The target was bS16, a protein of the small subunit of the bacterial ribosome. The site was a stretch of strands and adjoining loops, where exposed hydrophobic side chains lay among charged ones.

Target sequence: MAVRIRLARFGAKKKPFYRVVVAESFFPRDGRFLDVVGTYDPRDKEKGLNLNLESIHQWVNRGAELTDTVRRIVKKAETSVRAEQ

Starting nanobody: QVQLQESGGGLVQAGGSLRLSCAASGRISSINEMGWYRQAPGKERELVATIQSGGNANYADSVRGRFTIARDNAKNTVYLQMNSLNPEDTAVYYCNAVIRLSGERGYEDYWGQGTQVTVSS

Co-folded model of the target and the binder:
């Protein structure tokens, strides 16, 4: 029983937009989530990434696994926060 | 078992302002994210703004700086303050909420019926 933090596609077919969701591995992809912890618009390279990093870290501390894509965007967001402090 | 009730749409001249409201009611255990989406004639529905229960907000580029999303967690209500409206903002605006029902373990999306916003030049 794995809890994962993954992208969920949400938006138009030709204008993809993603939520960053926490889900148990047995939930259907377009079904229920345990949490929504952010949004990601790959078309907006500067402002398209909005993550609740505290919530994400709490889930990871509780054993949630990040997908490869989520790992990359979390690292990007953490770098941006550090630079702005 | 859940209803999202939208209000505040209407006709406004370019440069004007409107405030949308959406209240969630029913068998609600908790609400994670609330938001506003819009659909113009002949176009697909697009994100306008979202807000998480902790207050973190996200905006589409086209509305950033002009629109403000806010929520009142005690009333399960989300608001959209729309300033400096232009004709391209004309659309049906839909309320969205990510809700866990009483007795359920997970969250699901719920949608309102939509409210028309028309901005005349």
């Amino acid at each position: 029983m794995a809890v994962r933090i993954r992208l969920a596609r949400f938006g138009a077919k030709k204008k993809p937009f993603y939520r960053v969701v926490v889900a148990e591995s047995f939930f259907p992809r377009d079904g229920r989530f345990l949490d929504v912890v952010g949004t990601y618009d790959p078309r907006d390279k500067e402002k398209g990434l909005n993550l609740n990093l505290e919530s994400i870290h709490q889930w990871v501390n509780r054993g949630a696994e990040l997908t490869d894509t989520v790992r990359r965007i979390v690292k990007k967001a953490e770098t941006s926060v550090r630079a702005e402090q | 078992q859940v209803q999202l009730q939208e209000s505040g749409g209407g006709l406004v001249q370019a440069g004007g302002s409107l405030r949308l409201s959406c209240a969630a009611s029913g068998r609600i255990s908790s609400i994670n994210e609330m938001g506003w989406y819009r659909q113009a004639p002949g176009k697909e529905r697009e994100l306008v703004a979202t807000i998480q229960s902790g207050g973190n907000a996200n905006y589409a580029d086209s509305v950033r700086g002009r629109f403000t999303i806010a929520r009142d967690n005690a009333k399960n209500t989300v608001y959209l303050q729309m300033n400096s409206l232009n004709p391209e903002d004309t659309a049906v605006y839909y309320c969205n909420a990510v809700i866990r029902l009483s007795g359920e373990r997970g969250y699901e999306d719920y949608w309102g019926q939509g409210t028309q916003v028309t901005v005349s030049s």

Residues are numbered sequentially along each chain, not by an antibody scheme. All structures and binding outcomes here were computed rather than measured.

At the start, the binder's CDR3 ran beside target Phe33 and Leu34 and formed salt bridges with target Arg19, Glu24 and Arg32. CDR1 met target Arg19, Asp35 and Val36, CDR2 reached target Thr39 and Asn50, and the framework covered target Phe10 and Phe17.

## Step 1: R105M and D109R

Carrying R105M and D109R, the binder was predicted to attach less firmly. In its CDR3, Arg105 had paired with target Glu24 and Asp109 with target Arg19. The variant could not be placed reliably. Removing these salt bridges and bringing a positive charge toward Arg19 probably hurt, though the replacements could not be judged separately.

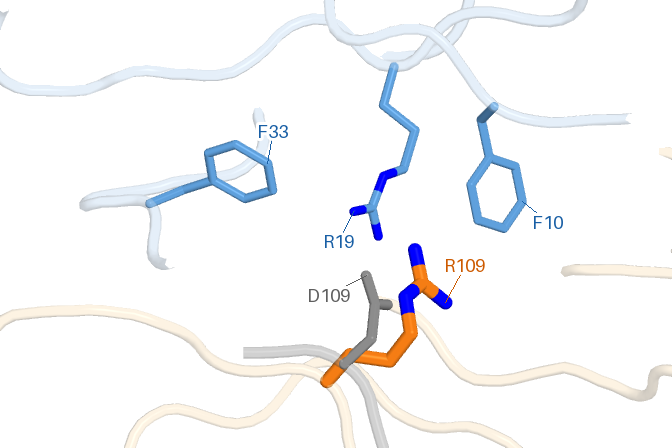
D109R near target Phe10, Arg19 and Phe33, with the old side chain in gray, the new one in orange and target residues in blue. These views use one predicted model apiece and draw its polar contacts as dashes; the discussion ignores those that don't recur across predictions.

## Step 2: Q52F and V98L

With Q52F and V98L, the binder was expected to bind about as well as the best design so far. Both positions had only grazed the target. Phe52 in CDR2 now lay against target Val36, Gly38 and Thr39, and Leu98 in CDR3 against target Arg19 and Val36, while binder Glu44 lost touch with target Ala12. The extra hydrophobic contact brought no net benefit, and the pair was dropped.

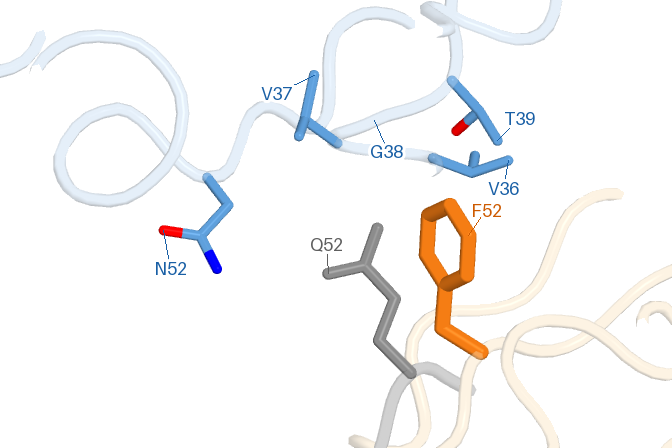
Q52F beside target Val36, Val37, Gly38 and Thr39.

## Step 3: Y107S

Y107S weakened the modelled interaction. Binder Tyr107, in CDR3, had made a backbone-to-backbone hydrogen bond with target Phe33 and rested on target Leu34. The serine variant gave no trustworthy pose. Serine can make the same backbone bond, so the missing ring was the likelier cause.

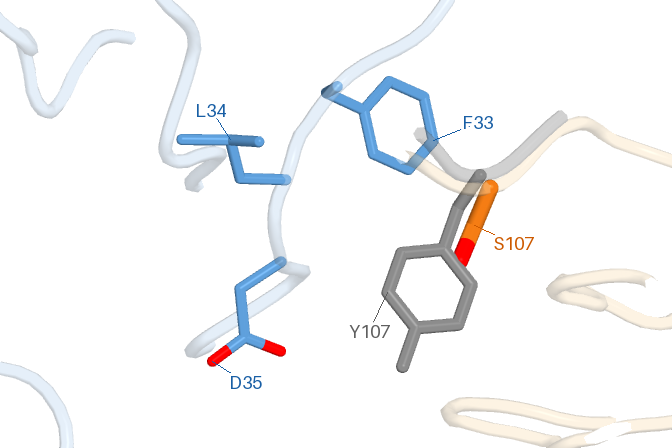
Y107S beside target Phe33, Leu34 and Asp35.

## Step 4: N58D and D109Y

After N58D and D109Y, the binder showed a loss in predicted affinity. Its Asn58, in CDR2, had hydrogen-bonded to target Thr39 and touched target Asn50, and no dependable pose emerged for the variant. As in step 1, the acid facing target Arg19 was gone, which suggested that binder Asp109 mattered, although neither step changed it alone.

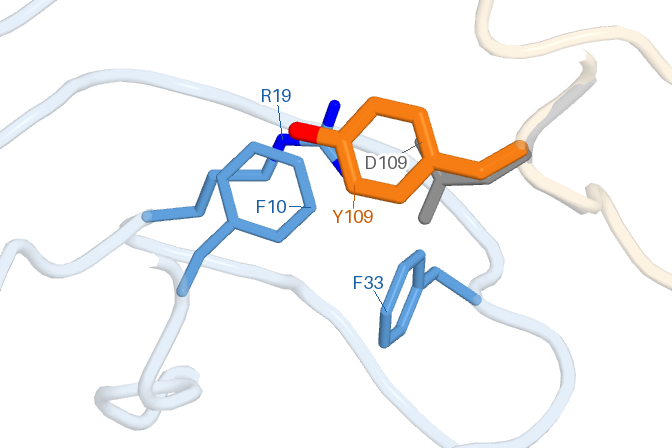
D109Y near target Phe10, Arg19 and Phe33, with the variant laid onto the earlier design's pose.

## Step 5: T50D and G106D

Versus the best design so far, the variant with T50D and G106D was predicted to be about as good a binder. Position 50 in CDR2 stayed at the fringe of the interface. In CDR3, Gly106 had hardly met the target, whereas Asp106 bridged to target Arg29 and leaned on target Arg32. Binder Arg105 also reached target Leu34, but binder Glu104 lost its salt bridge to Arg32, perhaps cancelling the gains. Neither replacement was kept.

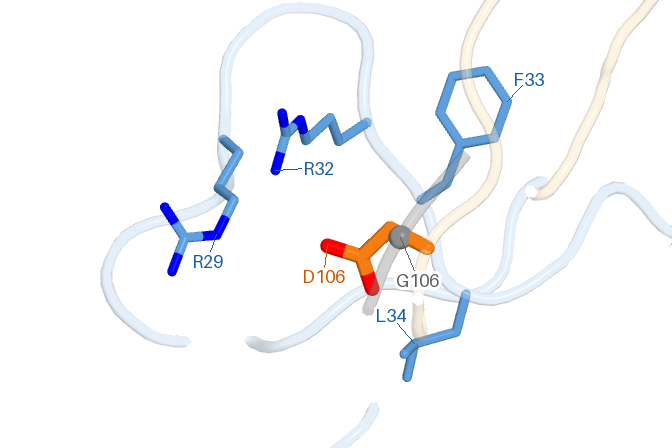
G106D among target Arg29, Arg32, Phe33 and Leu34.

## Step 6: N56S

Carrying N56S, the binder was predicted to attach with about equal firmness. Asn56 in CDR2 had no consistent contact, while serine hydrogen-bonded to target Asn50. Such a peripheral bond may do little more than replace one to water, and the replacement was set aside.

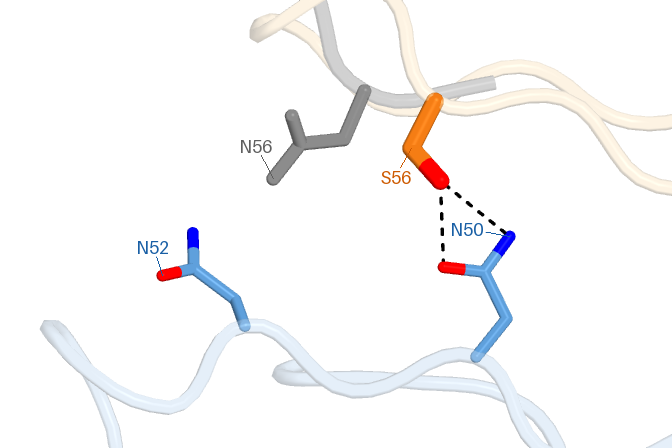
N56S near target Asn50 and Asn52.

## Step 7: Y107W

With Y107W, the binder was expected to bind worse than the best design so far. The tyrosine's fit against target Phe33 and Leu34 gave way to an uncertain placement. Aromatic character alone did not seem sufficient, and tryptophan may have been too bulky.

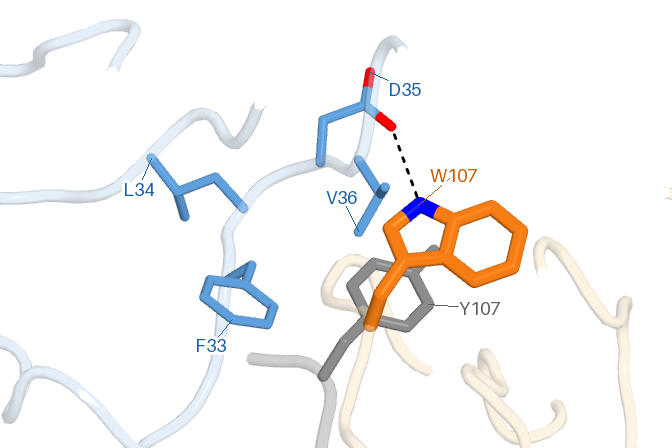
Y107W beside target Phe33, Leu34, Asp35 and Val36.

## Step 8: E33M

E33M strengthened the modelled interaction and was carried forward. Glu33 in CDR1 had formed a salt bridge with target Arg19. Methionine instead settled against target Thr39, and framework Glu46 gained a salt bridge to target Lys15. With binder Asn96 and Asp109 already serving Arg19, the glutamate may have been dispensable, and a flexible nonpolar chain is easier to bury against a strand.

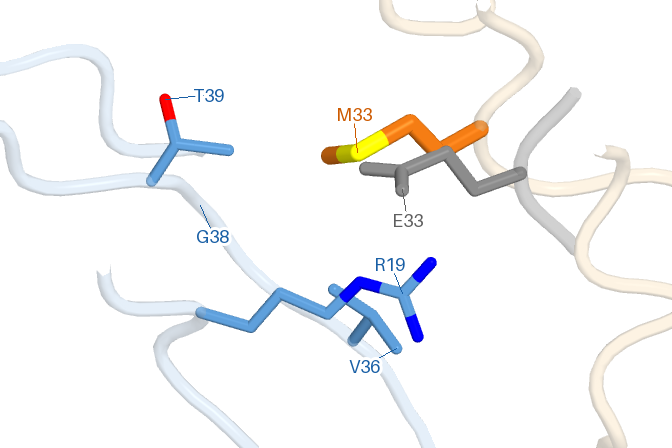
E33M among target Arg19, Val36, Gly38 and Thr39.

## Step 9: Y107S

After Y107S, now alongside Met33, the binder showed a loss in predicted affinity. Serine kept the backbone bond and contact with target Phe33 but lost the tyrosine's reach to target Leu34 and Asp35. New contacts from binder Met33 and Val98 to target Val36 apparently did not compensate.

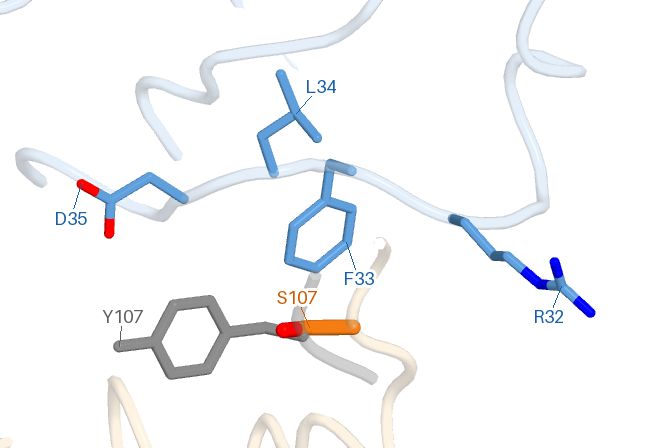
Y107S near target Arg32, Phe33, Leu34 and Asp35.

## Step 10: Y107R

Versus the best design so far, the Y107R variant was predicted to be the weaker binder. It had no reliable pose to compare with the tyrosine's hold on target Phe33, Leu34 and Asp35. A flexible, charged chain was presumably a poor substitute for a ring over leucine, even with an acid nearby.

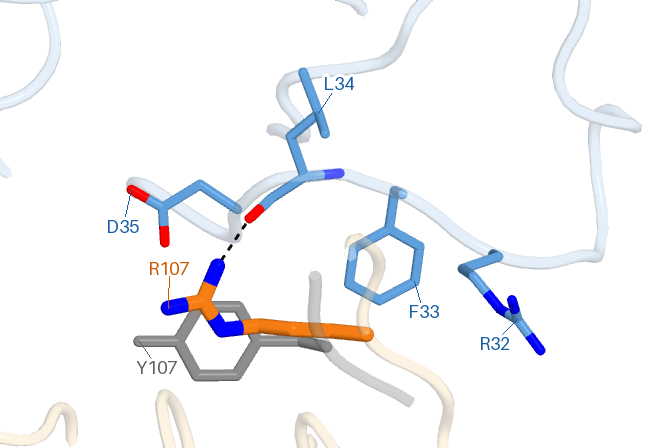
Y107R near target Arg32, Phe33, Leu34 and Asp35.

## Step 11: N32L

Carrying N32L, the binder was predicted to attach far less firmly. Asn32 in CDR1 had hydrogen-bonded to target Asp35 and the backbone of target Val36, while also resting against that valine. The variant could not be positioned with confidence. Leucine is similar in size but has no side-chain donor or acceptor, so it probably left those polar partners unsatisfied.

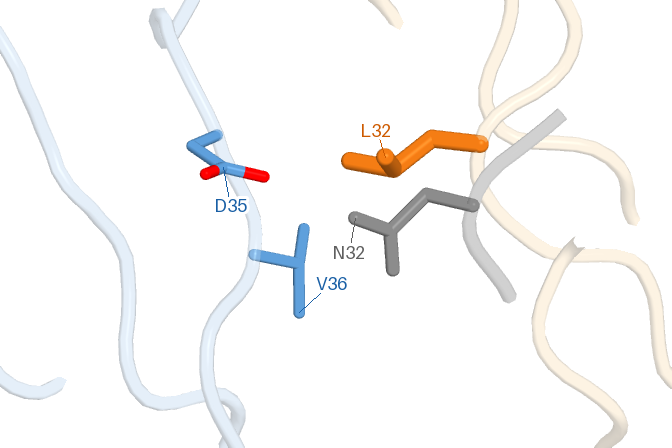
N32L beside target Asp35 and Val36.

## Step 12: G106E

With G106E, the binder was expected to bind better than the best design so far, and the replacement was kept. Glycine had only brushed the target, whereas glutamate lay along target Arg32 and Phe33 and formed a salt bridge with the arginine. Its extra length may explain the contrast with aspartate in step 5, though that variant also carried T50D.

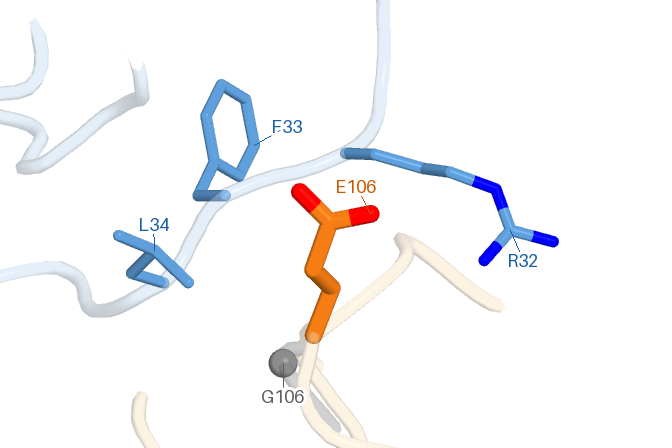
G106E beside target Arg32, Phe33 and Leu34.

## Step 13: Y107F and E108Y

Together, Y107F and E108Y weakened the modelled interaction. Binder Phe107 preserved the backbone bond to target Phe33 and the contacts with target Leu34 and Asp35. Binder Tyr108 still touched target Arg32 but lacked the glutamate's salt bridge. That was the visible loss, although the missing hydroxyl at 107 or the added bulk at 108 could also have been responsible.

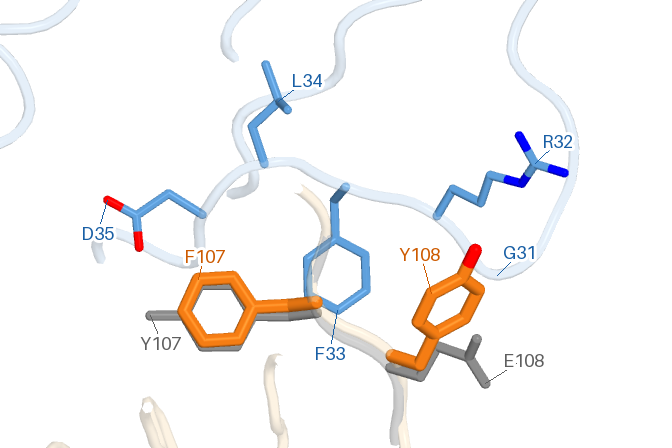
Y107F and E108Y along target Gly31, Arg32, Phe33, Leu34 and Asp35.

## Step 14: Q52M and N58Y

After Q52M and N58Y, the binder showed a gain in predicted affinity, and both CDR2 replacements were carried forward. Gln52 had by then been hydrogen-bonding to the backbone of target Asn50, while Met52 only skimmed target Val36 to Gly38. Asn58 had become a marginal contact, but Tyr58 fitted among target Phe17, Asp41, Asp44, Lys47 and Gly48 and hydrogen-bonded to both aspartates.

Framework Arg64 also reached target Lys47, and binder Asp61 no longer sat close to the like-charged target Asp44. A ring with a polar tip suited this mixed surface, making tyrosine the likelier contributor, but it was never tested alone.

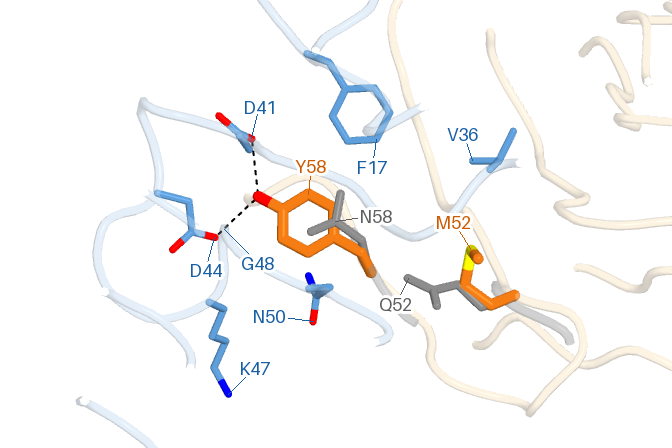
N58Y and Q52M with target Phe17, Val36, Asp41, Asp44, Lys47, Gly48 and Asn50.

## Step 15: A57T and Y107S

Versus the best design so far, the variant with A57T and Y107S was predicted to be the weaker binder. In CDR2, Ala57 had made no steady contact, and Thr57 bonded through its backbone to target Asn50. Binder Ser107 kept the bond to target Phe33 and added one to the backbone of target Leu34, but lost the ring's packing. CDR1 also shifted, with Asn32 releasing target Val36 and Met33 exchanging target Thr39 for Arg19 and Val36.

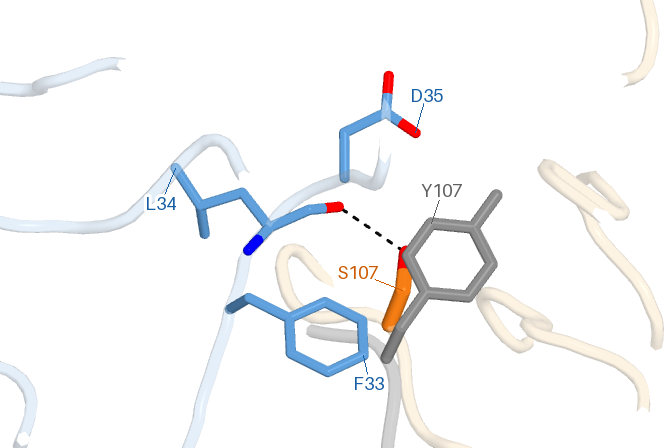
Y107S next to target Phe33, Leu34 and Asp35.

## Step 16: Y107S

Carrying Y107S without A57T, the binder was again predicted to attach less firmly, so the serine was enough to cause a loss. It once more traded packing against target Leu34 and Asp35 for a hydrogen bond to the Leu34 backbone. Binder Met33 and Met52 gained contacts, but binder Asn32 loosened from target Val36, and binder Glu44 left target Ala12 and Lys13.

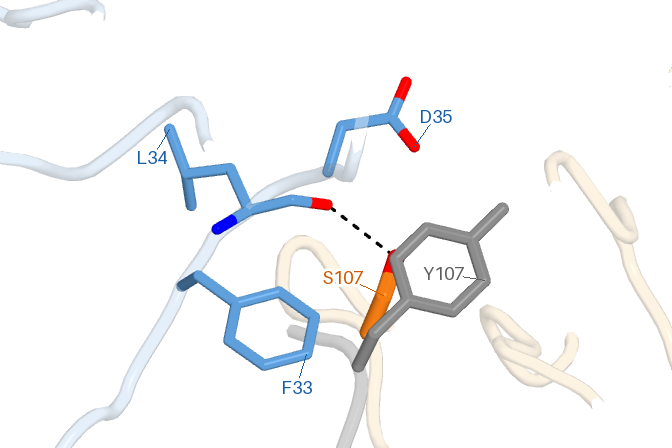
Y107S alongside target Phe33, Leu34 and Asp35.

## Step 17: E108Q

With E108Q, the binder was expected to bind much like the best design so far, and the replacement was not kept. Glutamine still lay against target Arg32, with a hydrogen bond in place of the salt bridge, while binder Asn32 lost some contact with target Val36. A polar partner for the arginine seemed sufficient, so charge loss alone probably did not explain step 13.

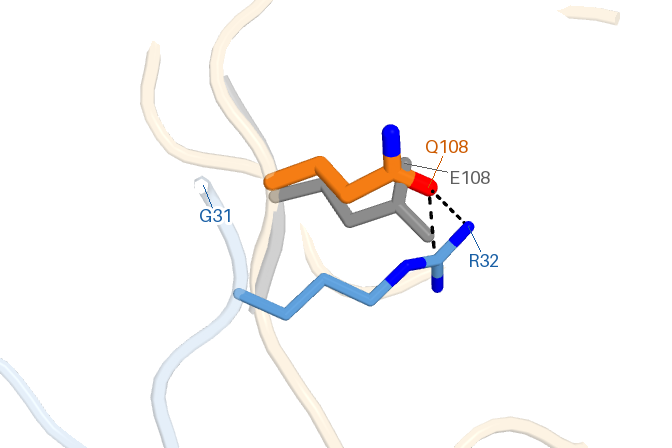
E108Q beside target Gly31 and Arg32.

## Step 18: E106S and Y107G

E106S and Y107G greatly weakened the modelled interaction. Binder Glu106 had covered target Arg32 and Phe33, albeit close to the like-charged target Glu24, whereas serine touched target Phe27 instead. Binder Gly107 retained only the backbone bond to Phe33, and binder Tyr58 lost its packing against target Asp44. Stripping neighbouring side chains probably removed much of CDR3's grip, and glycine may also have loosened the loop.

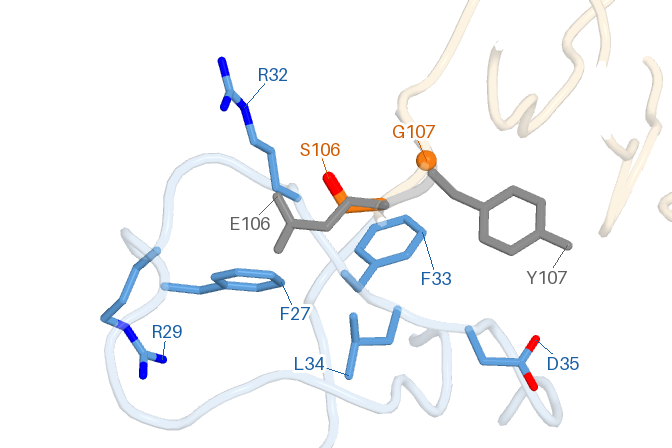
E106S and Y107G near target Phe27, Arg29, Arg32, Phe33, Leu34 and Asp35.

## Step 19: Y107Q

After Y107Q, the binder showed a loss in predicted affinity. Glutamine kept the backbone bond to target Phe33, touched Phe33 and Leu34 and hydrogen-bonded to the Leu34 backbone, but did not reach target Asp35. Binder Val98, Arg100 and Arg105 gained contacts, while binder Asn32 slipped from target Val36. The contacts alone did not clearly explain the loss, though the rigid ring may have supported the loop better.

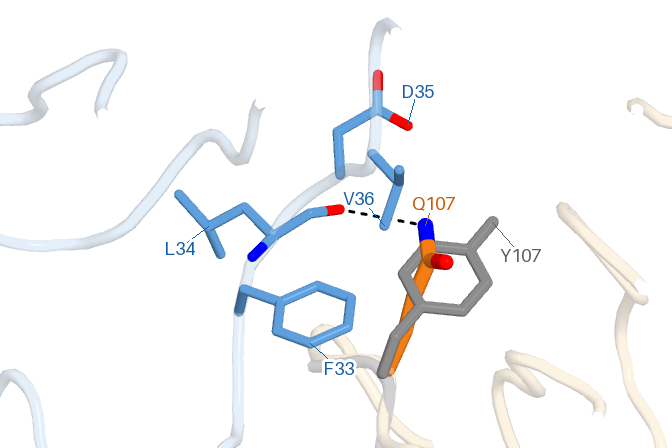
Y107Q beside target Phe33, Leu34, Asp35 and Val36.

## The resulting design

The best design overall came from step 14 and carried E33M, Q52M, N58Y and G106E. It was predicted to bind far better than the start, with moderate confidence in the modelled interface.

Final sequence: QVQLQESGGGLVQAGGSLRLSCAASGRISSINMMGWYRQAPGKERELVATIMSGGNAYYADSVRGRFTIARDNAKNTVYLQMNSLNPEDTAVYYCNAVIRLSGEREYEDYWGQGTQVTVSS

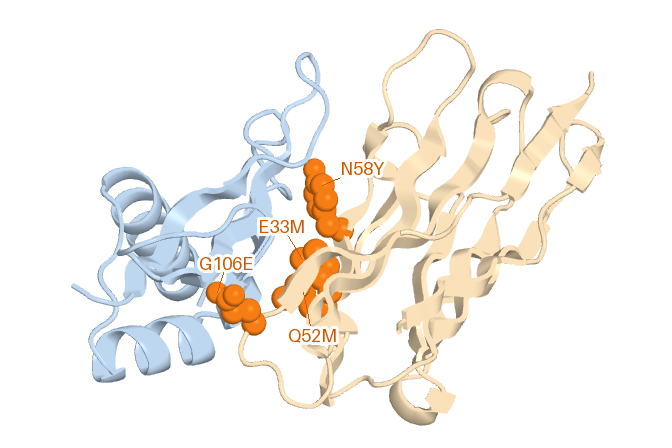
The whole final complex, with the target in pale blue, the binder in pale orange and the side chains that differ from the start as orange spheres.

## What this target wants

The predictions favored a binder that followed the target from Arg32 to Val36, with tyrosine at binder position 107 over Leu34 and Asp35, and asparagine at binder position 32 bonding to Asp35 and the Val36 backbone. Target Arg32 was well served by glutamate at 106, whose packing persisted in the final model although its salt bridge did not, and by glutamate or glutamine at 108.

They also favored methionine at binder position 33 against target Thr39, and tyrosine at 58, tested together with Met52, between target Phe17 and the loop bearing Asp41 and Asp44. Binder Tyr37, Leu47 and Trp111 covered target Phe10 and Phe17 throughout the starting and final models but were never varied. Binder Arg105 and Asp109, facing target Glu24 and Arg19, looked worth keeping, on evidence from paired replacements only.

The predictions argued against leucine at binder position 32 and against small, flexible or bulkier substitutes for Tyr107. They also gave little reason to add contacts for their own sake, since a peripheral hydrogen bond or extra hydrophobic bulk could leave predicted binding unchanged.